# Reading a minibinder interface on heat shock factor-binding protein 1

The surface this binder covers is a long helical stretch of heat shock factor-binding protein 1, where nonpolar side chains lie among polar and charged ones. The binder is a helical miniprotein of 92 residues.

Target sequence: MTDTKQDIADPADGKNVQDLTQFVQQLLEQMQNNFQSMSDRIIGRIDEMGNRIDDLEKSVADLMMQAGVDESEKADK

Starting binder sequence: SAIRRKLRELRAYSQATIPALAIAIRITRANYKAAKANVDDIKRRKGPGDPLDKDEQLQVSQYNDFKNLLAKLINQYNRLRRILRRVNRMLA

Here is the predicted structure of the unmutated complex.
Amino acid sequence: MTDTKQDIADPADGKNVQDLTQFVQQLLEQMQNNFQSMSDRIIGRIDEMGNRIDDLEKSVADLMMQAGVDESEKADK
Amino acid sequence: SAIRRKLRELRAYSQATIPALAIAIRITRANYKAAKANVDDIKRRKGPGDPLDKDEQLQVSQYNDFKNLLAKLINQYNRLRRILRRVNRMLA
């Protein structure tokens, strides 16, 4: 039997804000467990959260385009 | 509509996430202050030019890490607050 744990979180899988909430809660647990020392891993997870927030911004922008469609034009040529 | 339903989902989860991030900031700030107090104690005990021992070097490193972490958390918190404001306006 193969012990293949595939819990690779693909950034494209984080398609909604529920993933962000779970990410922050997991970060809180790590911080509470590592108050005595802080690692590059925790700092790196904060940078990863920035990427997830970027994705959230894109989702909002996409929803805005679907709802508003093109009233401000942006093709200046 | 499907778009407004999605926006309401984003609003609800952003509203739940922001308080958790604020708690992370509060915990990090407390650790930052404790780490800063350790570094201030080192500076009080040692004269200029005294080399830091291994434990003192670790305490300085922890202080810098908490300082950086706190700054990054505050930045992400402010970004998420701005996203929520935008979602609220789209739903208004």
């Amino acid at each position: 039997m193969t012990d293949t744990k595939q819990d690779i979180a693909d950034p494209a899988d984080g398609k909604n804000v529920q993933d962000l909430t779970q990410f922050v809660q997991q970060l809180l647990e790590q911080m509470q467990n590592n108050f005595q020392s802080m690692s590059d891993r925790i700092i790196g997870r904060i940078d990863e959260m920035g990427n997830r927030i970027d994705d959230l911004e894109k989702s909002v922008a996409d929803l805005m385009m679907q709802a508003g469609v093109d009233e401000s034009e942006k093709a200046d040529k | 509509s499907a778009i407004r339903r999605k926006l309401r989902e984003l609003r609800a989860y952003s509203q739940a996430t922001i308080p958790a991030l604020a708690i992370a900031i509060r915990i990090t700030r407390a650790n930052y202050k404790a780490a800063k107090a350790n570094v201030d104690d080192i500076k009080r005990r040692k004269g200029p030019g005294d080399p830091l021992d291994k434990d003192e070097q670790l305490q300085v490193s922890q202080y810098n890490d908490f300082k950086n972490l706190l700054a990054k958390l505050i930045n992400q918190y402010n970004r998420l607050r701005r996203i929520l404001r935008r979602v609220n306006r789209m739903l208004a």

Every structure and binding verdict here comes from computation, not experiment. Each step is made on the best design so far and compared with it, and all replacements are in the binder.

## The binder's first helix

Q: What does A20->K do to the starting design?

A: It is predicted to be harmless but brings no gain, so the starting design stays. Neither version settles into a reliable position on the target, leaving no contacts by which to judge the long, charged lysine against alanine.

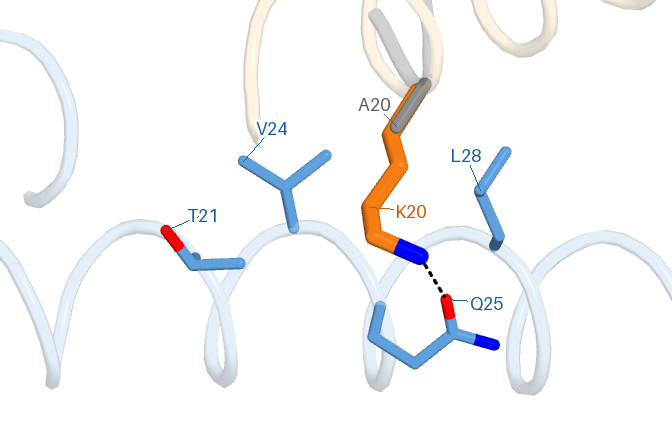
A20->K near target T21, V24, Q25 and L28, with the old side chain in gray, the new one in orange and target residues in blue. Dashes in these pictures mark polar contacts in a single prediction; the text goes by what most predictions agree on, which may be fewer bonds.

Q: How does I23->L fare, a turn further along?

A: Predicted affinity stays about level, and I23 remains. Leucine has the same size and oily character as isoleucine, with its branch in a different place. The binder's placement is uncertain with either.

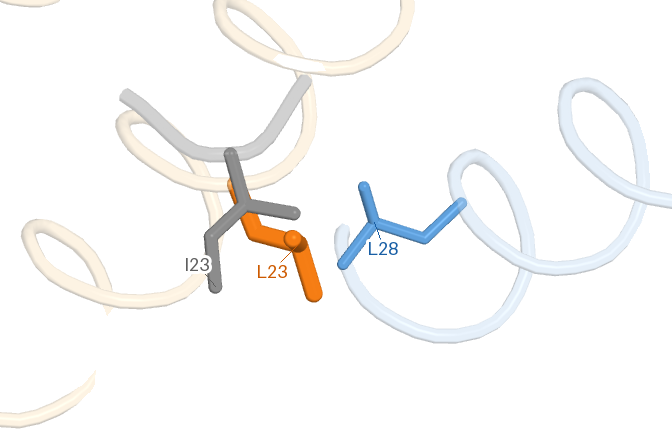
I23->L beside target L28.

## The middle of the site and its flanks

Q: What follows from D65->F, in the second helix?

A: Predicted affinity rises sharply, making this the best design so far. The binder now has a well-defined position, with F65 lying against target F35, S39, I42 and I43. That patch is mostly nonpolar. Burying a charged aspartate there would probably be costly, whereas a phenyl ring can cover the patch and shield it from water. F65 is carried forward.

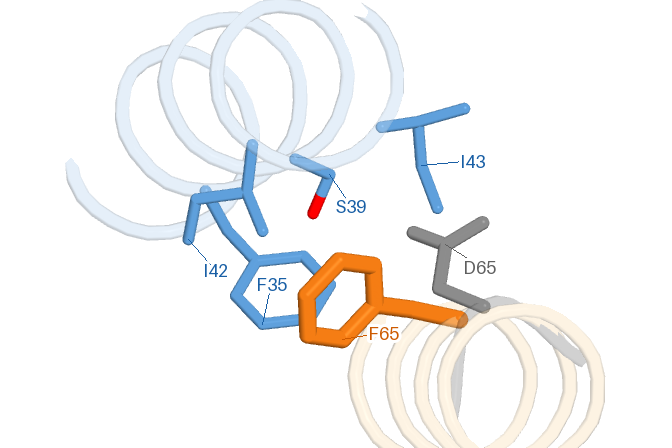
D65->F with target F35, S39, I42 and I43, the old binder overlaid on the new pose.

Q: What happens with K72->L + I83->Y?

A: The pair is predicted to be very harmful and is dropped. Beforehand, binder K72 rests against target I43 and I46 and forms a salt bridge with D47, while binder I83 meets target L56 and E57. Afterwards, the binder can no longer be placed with confidence. Leucine cannot pair with a charge, and tyrosine may be too bulky for its spot, but this step cannot separate their effects.

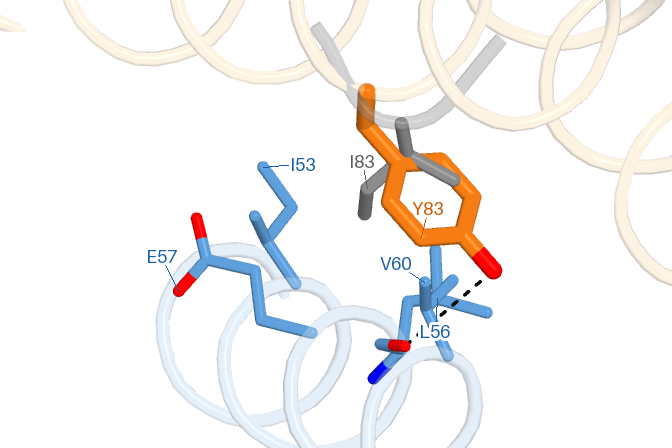
I83->Y near target I53, L56, E57 and V60.

Q: Does K6->T, in the first helix, make a difference?

A: Predicted affinity falls, so K6 stays. Both lysine and threonine touch target L63, and the contacts alone do not explain the loss. One possibility is that threonine, which branches close to the backbone, suits a helix less well.

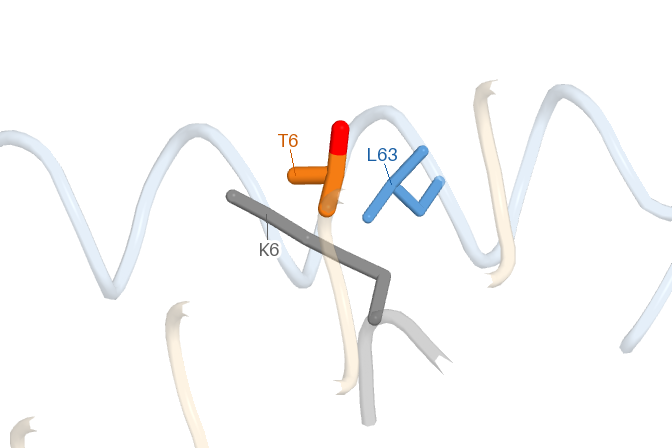
K6->T beside target L63.

Q: How does the design respond to F65->M?

A: This replacement is predicted to be harmful, and F65 is retained. Where the ring reaches target F35, S39, I42 and I43, methionine reaches only F35. Nearby, binder S61 loses its hydrogen bond to target Q32 and its contact with F35, and binder L69 parts from target I43. Being nonpolar seems insufficient here: a broad, rigid ring may seat this whole stretch of helix better than a slim, flexible chain.

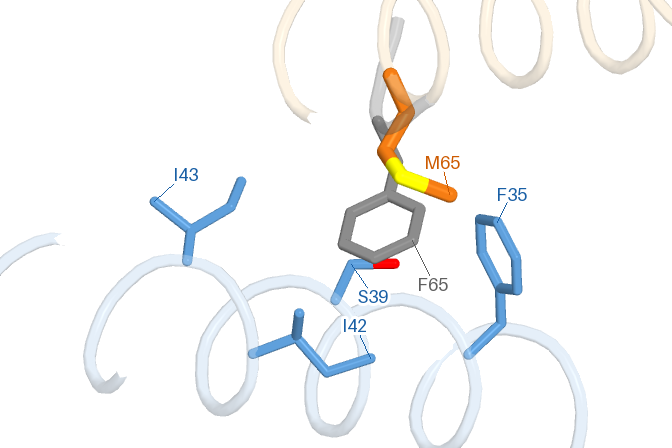
F65->M with target F35, S39, I42 and I43.

Q: What comes of S61->F + I83->F?

A: Together they lower predicted affinity, and neither is kept. Binder F61 still touches target F35 and adds Q36, but gives up serine's hydrogen bond to Q32. Binder F83 keeps isoleucine's contacts with target L56 and E57 and adds V60. Meanwhile, binder M90 moves from target L63 to V60, and binder I3 loses target Q66. The missing hydrogen bond or a shift caused by the added bulk could be responsible, though neither replacement is tested alone.

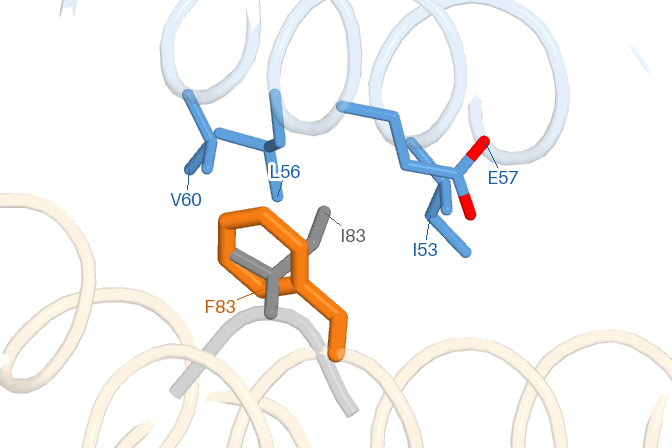
I83->F near target I53, L56, E57 and V60.

## The C-terminal end of the target site

Q: Where does I3->S + L7->I leave the design?

A: Predicted affinity hardly moves, and the pair is not adopted. Binder I3 leans on target L63 and Q66, whereas S3 makes a hydrogen bond to Q66. Binder position 7 touches target L63 with either side chain. The new polar contact may offset the lost packing.

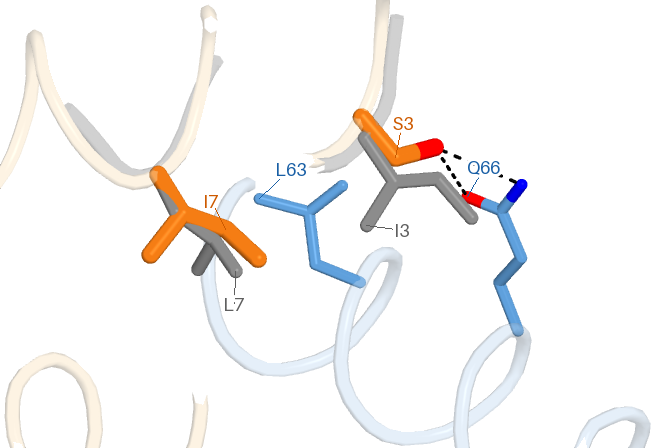
I3->S + L7->I with target L63 and Q66, the old binder overlaid on the new pose.

Q: What is the effect of V87->Y?

A: It is predicted to be harmful, so V87 remains. Valine only grazes target V60, while tyrosine sits firmly against it, but other contacts rearrange. Binder I3 trades target Q66 for M64, and binder L7 trades target L63 for V60. Target I53 gains binder Y13 and loses binder Q76. The large ring may win its local contact at the cost of the fit along the helices.

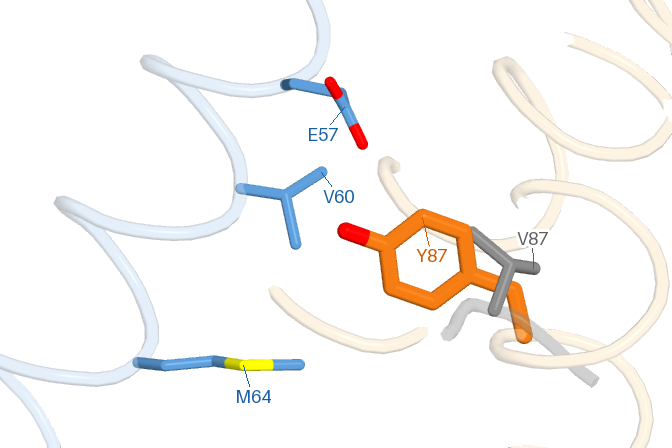
V87->Y near target E57, V60 and M64.

## Around target G50 and I53

Q: How does R79->L compare with the best design so far?

A: Predicted affinity falls, and the arginine is kept. Binder R79 lies against target I53 and forms salt bridges with D54 and E57. Leucine touches I53 and E57 but offers these acidic residues no opposite charge. That loss probably outweighs the gains elsewhere, where binder L69 reaches target I46, and binder Q76 touches target G50 and hydrogen-bonds to the backbone of I46.

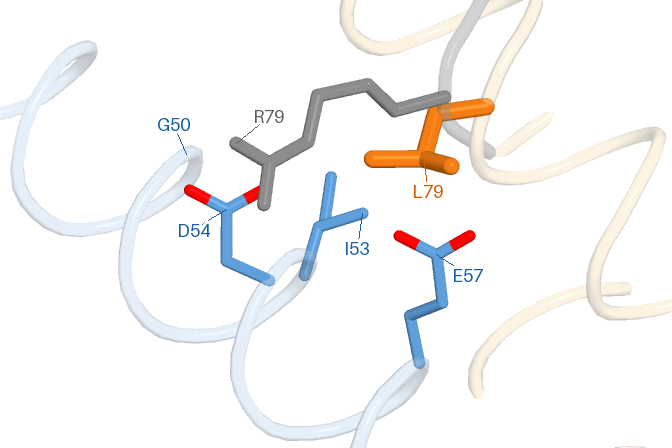
R79->L with target G50, I53, D54 and E57.

Q: What does Q76->F do, one turn away?

A: The replacement is predicted to be harmful and is set aside. Glutamine contacts target M49 and I53, and phenylalanine extends this to I46 and G50. However, binder S61 loses its hold on target Q32 and F35, and binder L69 slides from target I43 to I46. The ring appears to cover more surface locally while disturbing the fit further along.

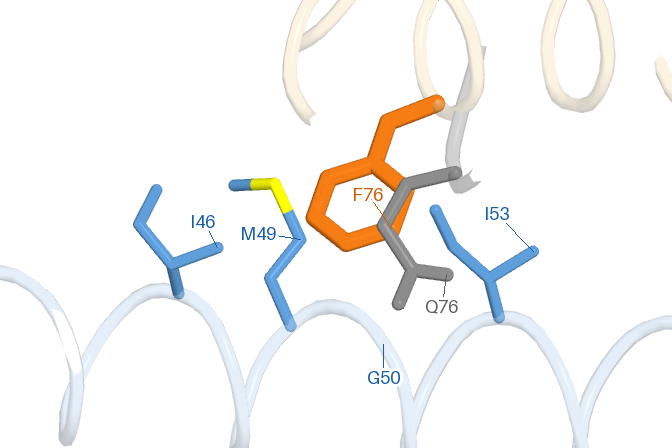
Q76->F with target I46, M49, G50 and I53.

Q: And what does Q76->H do?

A: It is predicted to be helpful, and H76 joins F65 in the best design so far. Histidine keeps glutamine's contacts with target M49 and I53, touches G50, and hydrogen-bonds to the backbone of I46 and G50. Binder L10 also picks up target S59. Because glycine has no side chain, the target backbone is accessible here. A compact polar ring seems able to use that opening in a way that phenylalanine cannot, and more steadily than flexible glutamine.

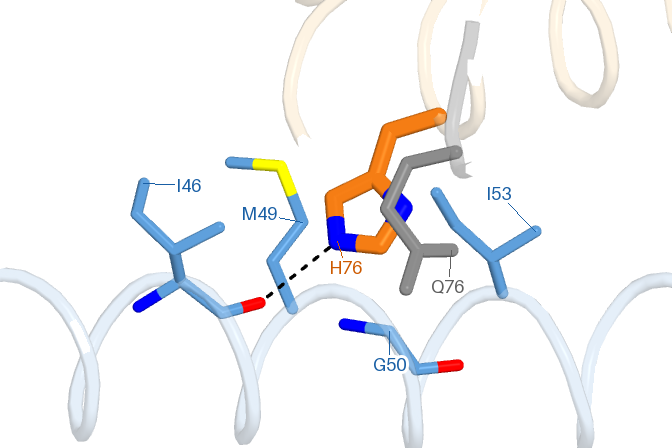
Q76->H with target I46, M49, G50 and I53.

## The outer stretches, near target L28 and L56

Q: What results from K54->Y + Q57->Y?

A: Predicted affinity is essentially unchanged, so both are left out. Binder K54 has no lasting contact at this stage, and Q57 only brushes target Q32. Binder Y54 reaches target L28 and E29, and binder Y57 settles against target Q32. Extra contact with this largely polar edge apparently adds little.

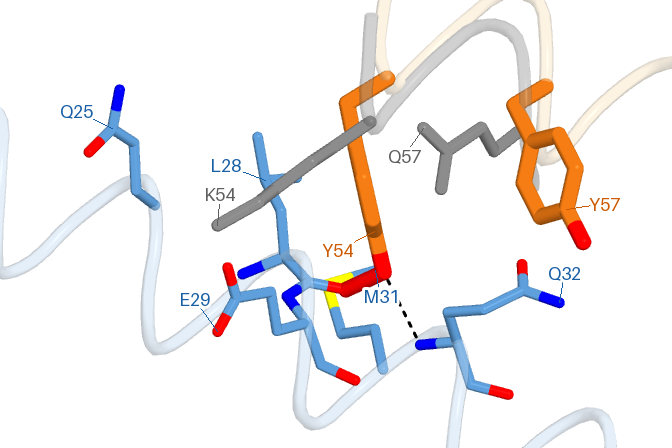
K54->Y + Q57->Y near target Q25, L28, E29, M31 and Q32.

Q: How does I83->V turn out?

A: It is predicted to be harmless, though without benefit, and I83 stays. The shorter valine still touches target E57 but no longer reaches L56. This position therefore seems to tolerate trimming. Both steps that put an aromatic ring here lower predicted affinity, but each includes another replacement, so a size limit is only a suggestion.

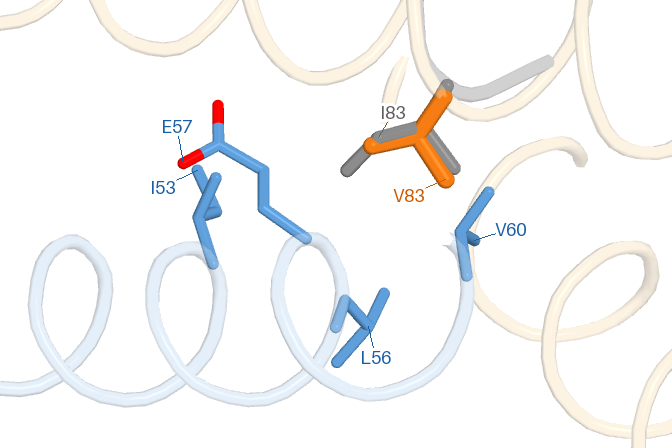
I83->V near target I53, L56, E57 and V60.

Q: What happens with D55->L + N68->T?

A: Predicted affinity rises, and both replacements enter the best design so far. Binder D55 has no stable partner on the target, whereas L55 rests against target L28. Binder position 68 only skims target I43 before and after, and binder L10 loses target S59. The new leucine-to-leucine contact is a plausible source of the gain, but the credit belongs to the pair because neither is tried alone.

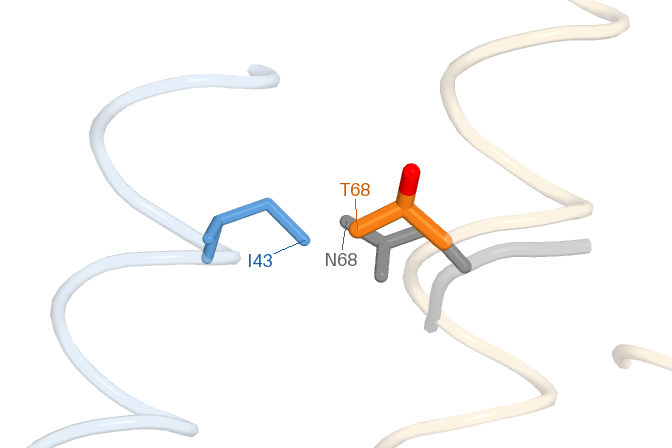
N68->T beside target I43.

Q: Does L10->I change the prediction?

A: Predicted affinity holds about steady, and L10 is retained. Leucine contacts target L56, and isoleucine contacts both L56 and V60. Either medium-sized nonpolar side chain appears to suit this spot.

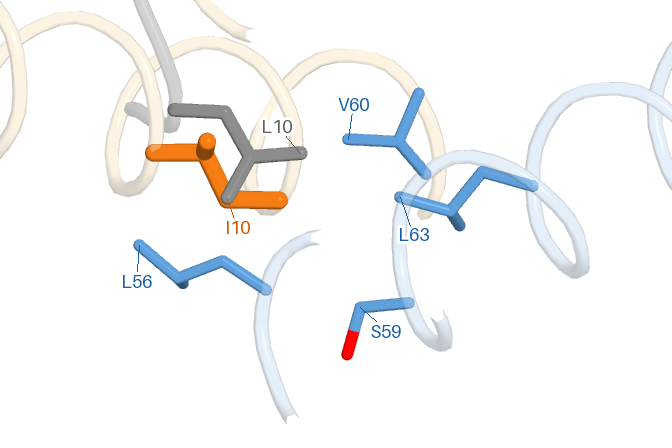
L10->I near target L56, S59, V60 and L63.

## The whole interface

The best design overall carries D55->L + D65->F + N68->T + Q76->H. Its predicted affinity is far above that of the start, and its interface is modelled with confidence.

Final binder sequence: SAIRRKLRELRAYSQATIPALAIAIRITRANYKAAKANVDDIKRRKGPGDPLDKLEQLQVSQYNFFKTLLAKLINHYNRLRRILRRVNRMLA

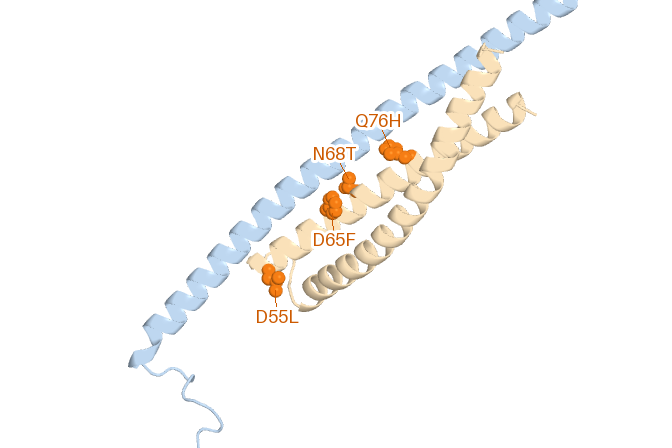
The final complex, with the target in pale blue, the binder in pale orange and the side chains that differ from the start as orange spheres.

The predictions favor a binder that lays a long helix along the target's nonpolar stripe and answers the polar groups beside it. The clearest preference is for phenylalanine at binder position 65, over target F35, I42 and I43. At binder position 76, they favor histidine, a small ring that can hydrogen-bond to the backbone around target G50. At binder position 79, they favor arginine, facing target D54 and E57.

Binder K72, paired with target D47, and binder S61, bonded to target Q32, also look worth keeping, although the evidence comes from combined replacements. The same caution applies to binder L55 and T68, which are favored together. In the binder's first helix, lysine is preferred to threonine at position 6, while positions 3, 7 and 10 accept the alternatives tried.

The predictions argue against aspartate or methionine at binder position 65, against trading salt bridges for leucine, and against large aromatic rings at 76 and 87, and possibly at 61 and 83. On this extended surface, they favor side chains that match the local chemistry while preserving the fit along the rest of the helix.